# A nanobody against a MerR regulatory protein

Our starting design is a nanobody that sits across a largely helical surface of its target, the regulatory protein MerR from Thermodesulfobium.

The target: MPETSGFYAISIVSKMLSIHPQTIRRYEELGLICPKKLAGKTRVFSDEDIEILKKIQEFTKDLGINIAGVEVILRLSKRVEELESEVSRLNNLLKSISQEKEGENNESR

The starting nanobody: EVQLVESGGGVVQPGGSLRLSCVASRIISSLLIMAWYRQTPGNQRDWLATIIFKNILIYADSVKGRFTVSRDNAKNTVYLQMNSLRPEDTALYYCRDMLNNYWGQGTLVTVSS

Numbering runs sequentially along each chain rather than following an antibody scheme. The binder's Ile33, Trp47, Thr50, Ile52, Phe53 and Met98 cover a hydrophobic patch made of the target's Phe59, Leu63, Ile73 and Leu76. Around it, the binder's Ser30, Tyr37, Arg96 and Leu99 backbone make polar contacts.

Every structure and every effect on binding here comes from computation, not experiment. Each step mutates the template, our best design so far, and is compared with it.

## 1. S30G and R96S

Predicted affinity falls. In the template, Ser30 in CDR1 hydrogen-bonds to the target's Glu84, and Arg96 in CDR3 forms salt bridges with the target's Glu58 and Asp62. The variant has no reliable pose, plausibly because it gives up both the hydroxyl and the positive charge. We keep the template.

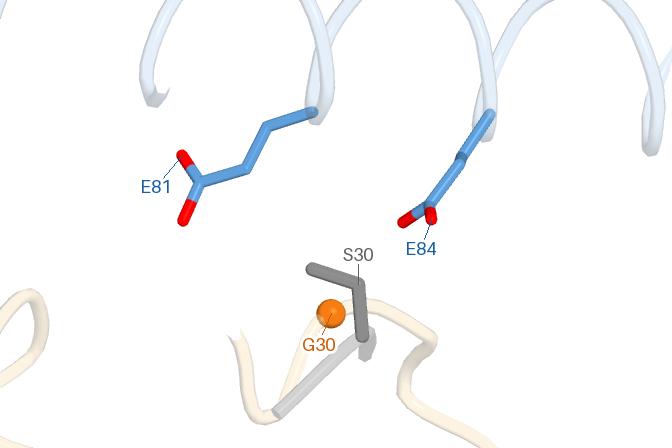
S30G near the target's Glu81 and Glu84, with the old side chain in gray, the new in orange and target residues in blue. Only one of the repeated predictions is pictured each time, with dashes for its possible hydrogen bonds; only those that persist from model to model count as bonds in the text.

## 2. T50G and L99F

Together these are predicted to be harmless. Glycine loses the contact that Thr50 in CDR2 made with the target's Leu63. Phe99 in CDR3 retains the backbone hydrogen bond to the target's Lys55 and adds packing against Lys55 and Leu74. Gain and loss may cancel, and neither mutation is kept.

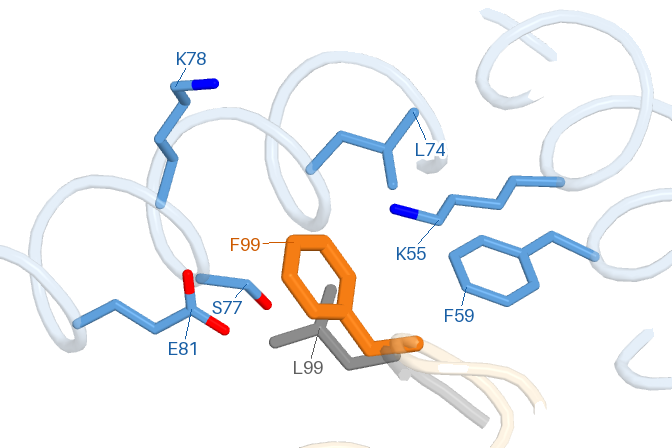
L99F among the target's Lys55, Phe59, Leu74 and Ser77.

## 3. L99Q and N101K

The modelled interface deteriorates sharply, leaving no dependable pose. In CDR3, Leu99 lay against the target's Ser77, while Asn101 only grazed its Glu58. Glutamine may be too polar here, or the new lysine may repel the target's Lys55. Both are dropped.

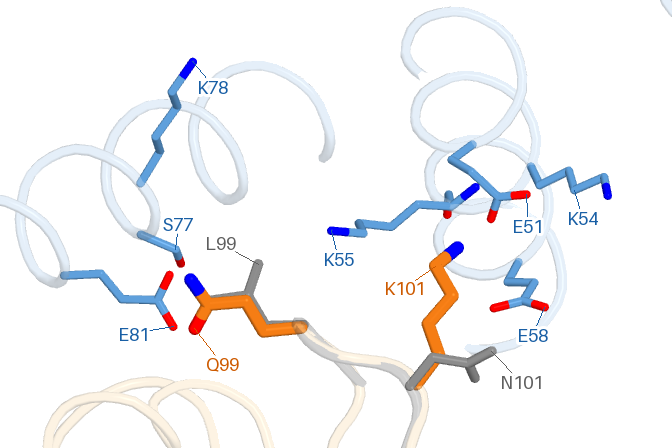
L99Q and N101K, laid onto the template's pose, near the target's Lys55, Glu58 and Ser77.

## 4. L32N, K54G and M98F

This combination is predicted to be harmful. Leu32 in CDR1 rested on the target's Ser77 and Val80, Met98 in CDR3 on its Phe59 and Leu63, and the binder's Lys54 in CDR2 had no consistent partner. The variant cannot be placed with confidence, so we cannot assign blame. The template stands.

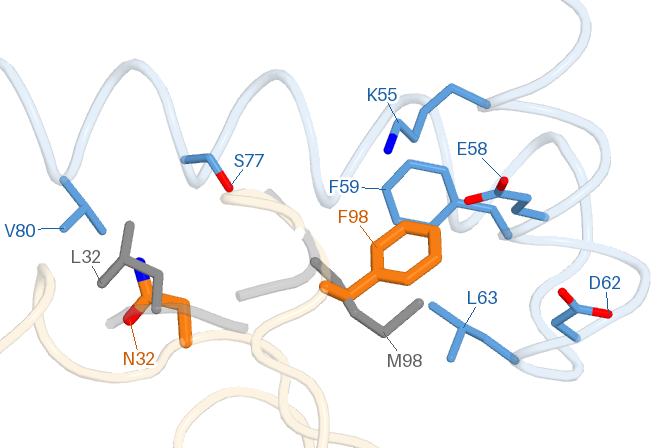
M98F and L32N with the target's Phe59, Leu63, Ser77 and Val80.

## 5. I58V and R96K

Predicted affinity holds steady. The binder's Val58 in CDR2 brushes the target's Leu63, as isoleucine did. Lys96 keeps the salt bridge to the target's Glu58 but loses Asp62, suggesting that Glu58 is a sufficient partner. We carry neither forward.

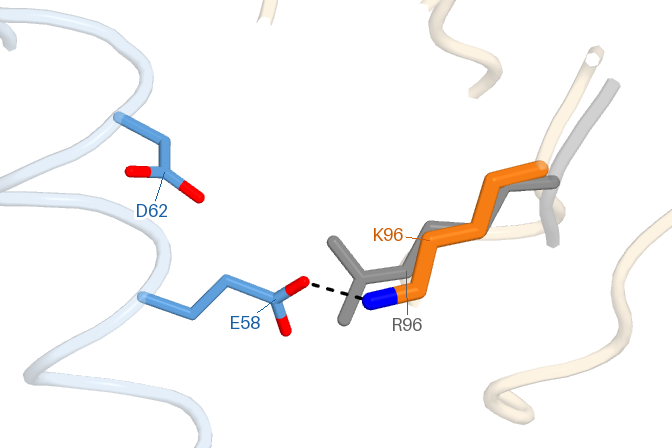
R96K beside the target's Glu58 and Asp62.

## 6. T50I and N100K

The modelled interface improves. Ile50 meets the target's Leu63 as threonine did, but with a wholly nonpolar side chain, and the binder's Phe53 now reaches the target's Ile73. Lys100 in CDR3, like asparagine, only skims the target's Glu81, though their charges are complementary. Either mutation could be responsible, and both enter the template.

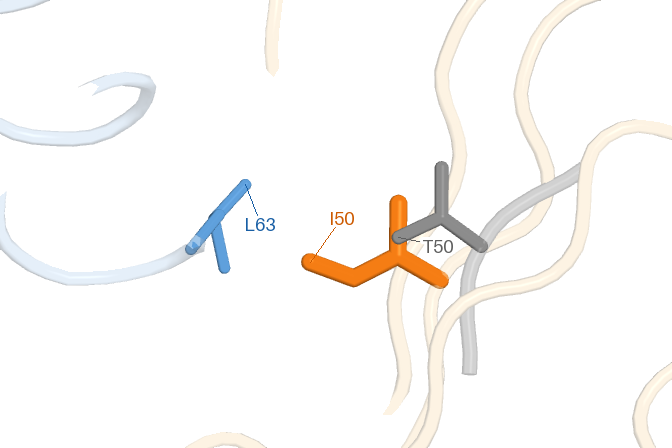
T50I next to the target's Leu63.

## 7. L32R and L99M

Here predicted affinity drops. Arg32 gives up leucine's packing on the target's Ser77 and Val80 and finds no lasting replacement. Met99 touches the target's Leu74 but loses Ser77 and the backbone hydrogen bond to Lys55. Those losses probably outweigh the gain, and we discard the pair.

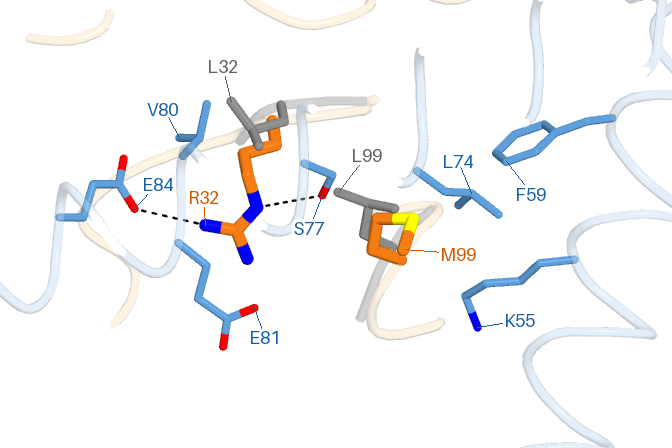
L99M and L32R near the target's Lys55, Leu74, Ser77 and Val80.

## 8. I33V and I50L

The modelled interface is essentially unchanged. The shorter Val33 in CDR1 stays on the target's Phe59 but lets go of Ile73, while Leu50 takes over the contact with the target's Leu63. These conservative swaps seem tolerated, but the template stays.

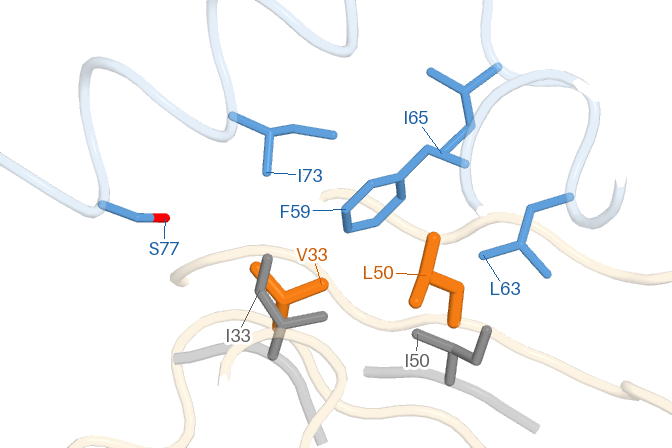
I33V and I50L facing the target's Phe59, Leu63 and Ile73.

## 9. L32N and I33V

Predicted affinity rises. Asn32 preserves leucine's packing on the target's Ser77 and Val80, and its amide adds a hydrogen bond to the Ser77 backbone. Val33 now makes only glancing contact with the target's Phe59 and Ile73, while the binder's Tyr37 and Met98 engage the target's Glu58. The new bond at Asn32 is a plausible contributor, though it is not tested alone. We adopt both mutations.

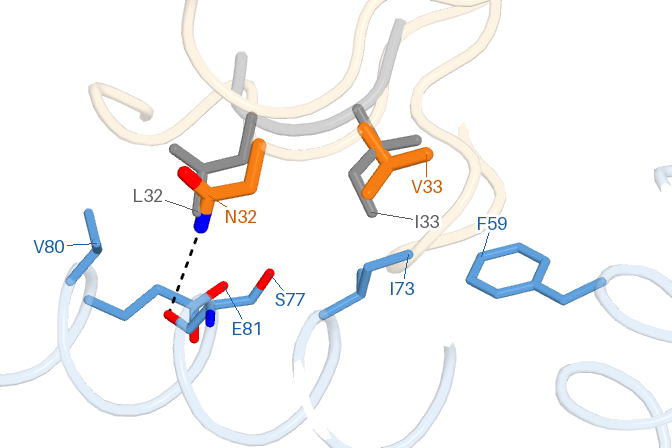
L32N and I33V with the target's Phe59, Ile73, Ser77 and Val80.

## 10. S29Y, S30K and N32S

These CDR1 mutations are predicted to be very harmful. Tyr29 loses serine's faint contact with the target's Glu84. Lys30 leans on that glutamate but, despite its charge, no longer hydrogen-bonds to it. Ser32 loses the target's Val80 and the bond to its Ser77 backbone. The loop appears to depend on precise hydrogen bonding, and we leave it as it was.

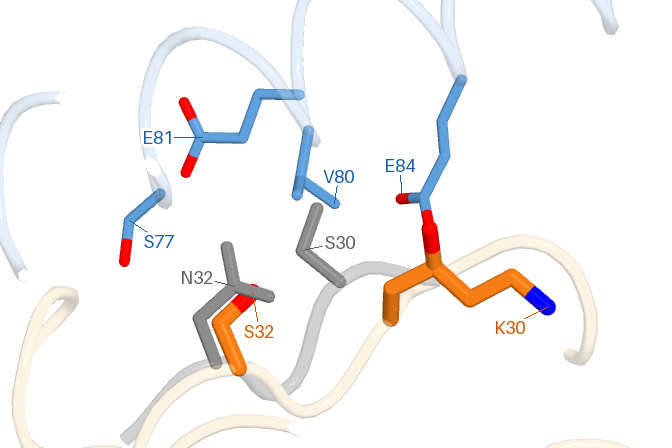
S30K and N32S near the target's Ser77, Val80 and Glu84.

## 11. S30D, V33I and I52T

Predicted affinity falls steeply, and no convincing pose emerges. Asp30 would replace a hydrogen bond to the target's Glu84 with charge repulsion, and Thr52 in CDR2 would offer the target's Ile73 less nonpolar surface. Ile33 merely restores the starting residue, so it seems a weaker suspect. None is kept.

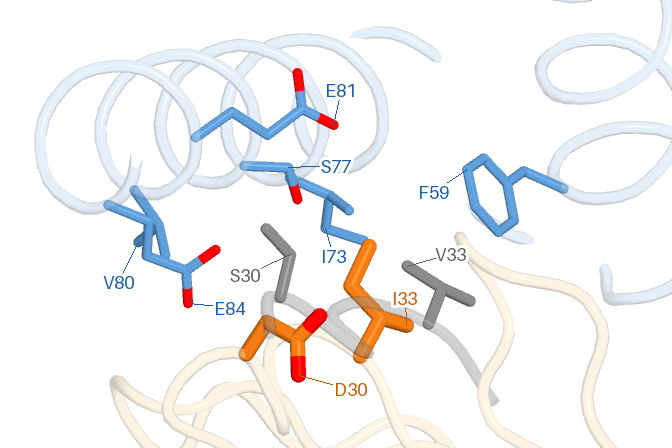
S30D and V33I with the target's Phe59, Ile73 and Glu84.

## 12. S29L, I52L and K100R

The modelled interface deteriorates badly. In the current template, Ser29 grazes the target's Glu84, Ile52 sits on its Ile73, and Lys100 now forms a salt bridge with its Glu81. Leu52 and Arg100 keep the chemistry but alter the shape, which may matter, although the variant's pose is too uncertain to tell. The template remains.

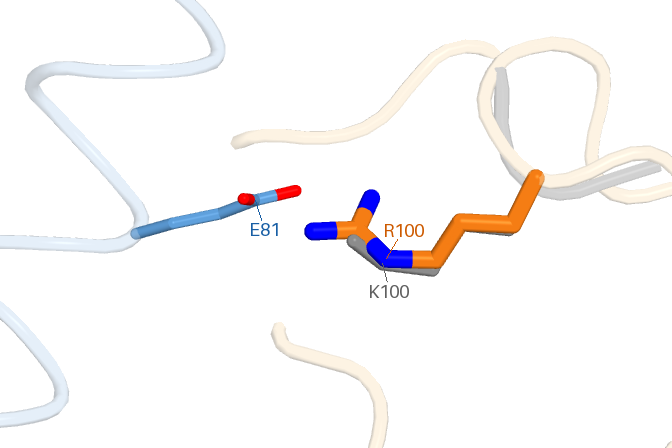
K100R, laid onto the template's pose, beside the target's Glu81.

## 13. N32Y and F53M

Predicted affinity takes a large fall, with no trustworthy pose. Tyrosine may be too bulky for Asn32's place against the target's Ser77 and Val80. Methionine removes the CDR2 ring that spanned the target's Ile73, Leu76 and Ser77. We drop both.

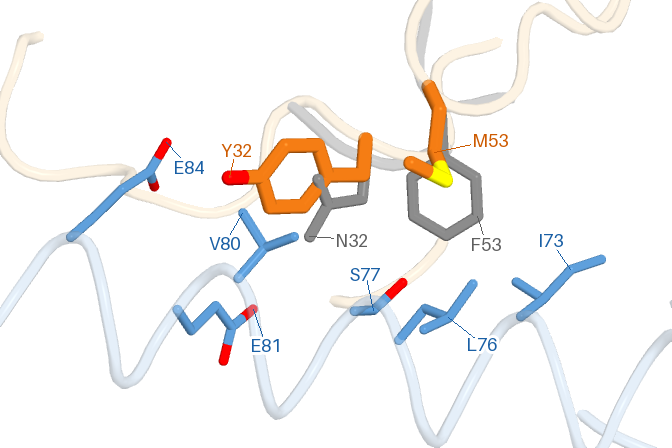
N32Y and F53M, laid onto the template's pose, near the target's Ile73, Leu76, Ser77 and Val80.

## 14. F53Y, R96Q and L99V

This set is predicted to be strongly harmful, and its placement is unresolved. Tyr53 would bring a hydroxyl toward the target's Ile73 and Leu76, Gln96 cannot form the salt bridge to its Glu58, and Val99 has less reach toward its Phe59, which Leu99 now contacts. Any of these could matter, and none goes forward.

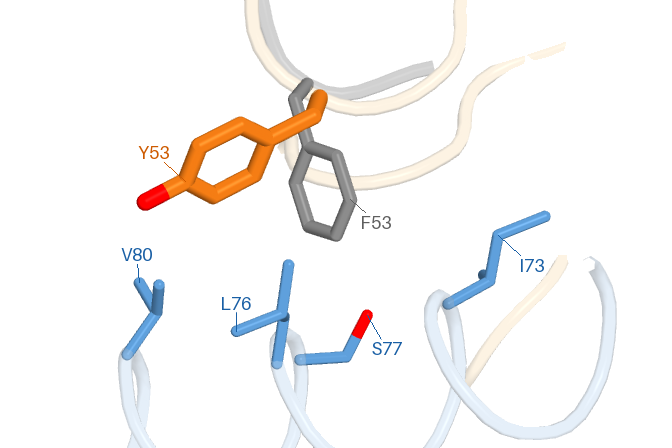
F53Y, laid onto the template's pose, by the target's Ile73, Leu76 and Ser77.

## 15. S29H, I58V and M98F

The modelled interface gets better. Phe98 keeps methionine's contacts with the target's Glu58, Phe59 and Leu63, adds packing on Lys55, and takes over Leu99's backbone hydrogen bond to that lysine. The binder's Asn101 also bonds to Lys55, although Arg96 now lies near this like charge. His29 has no stable partner, and the binder's Val58 loses the target's Ile65.

The contacts point to Phe98 without isolating it, and its presence in step 4 suggests that context matters. All three join the template.

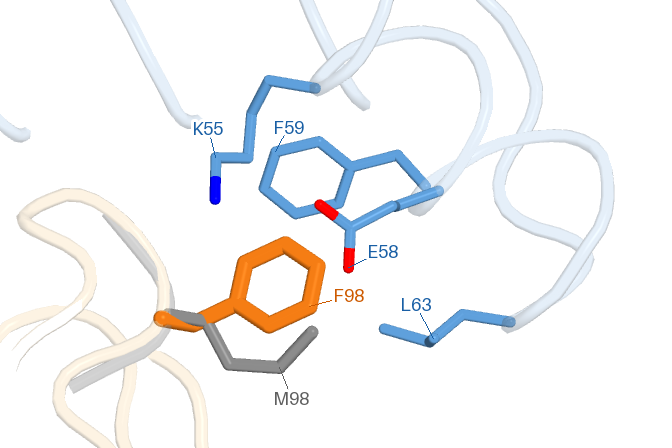
M98F among the target's Lys55, Glu58, Phe59 and Leu63.

## 16. V33F, F53Y and K100R

Predicted affinity drops a long way, and the pose becomes unreliable. Phe33 may crowd the target's Phe59, Ile73 and Ser77, which valine just reached. Tyr53 and Arg100 again alter the partners of the target's Leu76 and Glu81, respectively, but neither is tested alone. We retain the template.

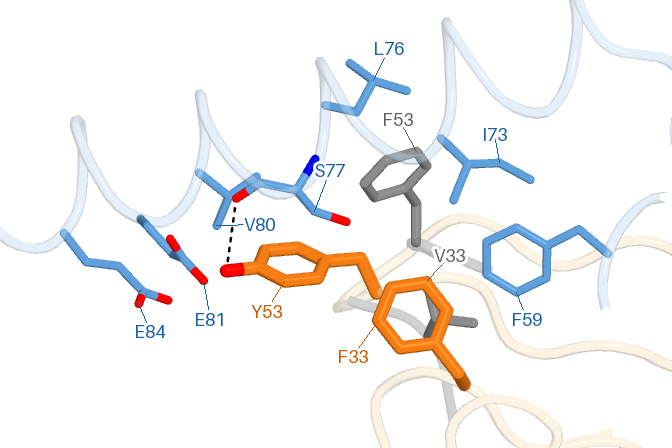
F53Y and V33F near the target's Phe59, Ile73, Leu76 and Ser77.

## 17. I50T and F98I

The modelled interface deteriorates severely. Thr50 still meets the target's Leu63, but Ile98 keeps only the target's Glu58, losing Lys55, Phe59 and Leu63. The hydrogen bonds from the binder's Ser30 and Asn101 vanish too. A short, branched side chain probably cannot span this site, though the threonine may share the blame. Neither is kept.

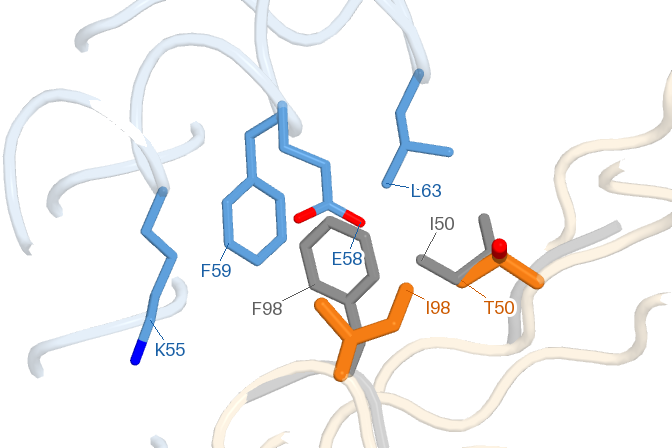
F98I and I50T with the target's Lys55, Glu58, Phe59 and Leu63.

## What this target wants

The best design comes from step 15 and carries S29H, L32N, I33V, T50I, I58V, M98F and N100K. Its predicted binding is far better than the start's, with moderate confidence in the modelled interface.

The final nanobody: EVQLVESGGGVVQPGGSLRLSCVASRIIHSLNVMAWYRQTPGNQRDWLAIIIFKNILVYADSVKGRFTVSRDNAKNTVYLQMNSLRPEDTALYYCRDFLKNYWGQGTLVTVSS

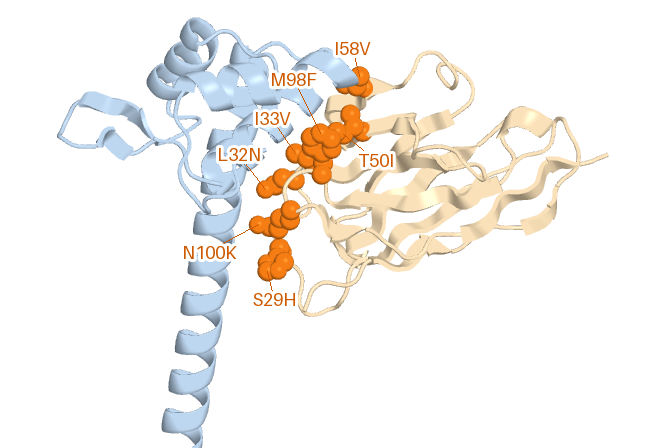
The final complex, with the target in pale blue, the binder in pale orange and side chains that differ from the start as orange spheres.

The predictions favor nonpolar cover for the target's central patch. The binder's Phe98, Leu99, Trp47 and Ile50 cover the target's Phe59 and Leu63, while the binder's Ile52 and Phe53 cover the target's Ile73 and Leu76.

At the rim, they favor compact hydrogen-bonding residues: the binder's Ser30 for the target's Glu84, Asn32 for the Ser77 backbone, and Asn101 for Lys55. Positive charges at binder positions 96 and 100 suit the target's Glu58 and Glu81.

They disfavor variants that replace the binder's Ser30, Ile52 or Phe53, neutralize 96, put bulky residues at 32 or 33, or shorten 98. Because mutations always come in groups, each of these preferences remains an inference.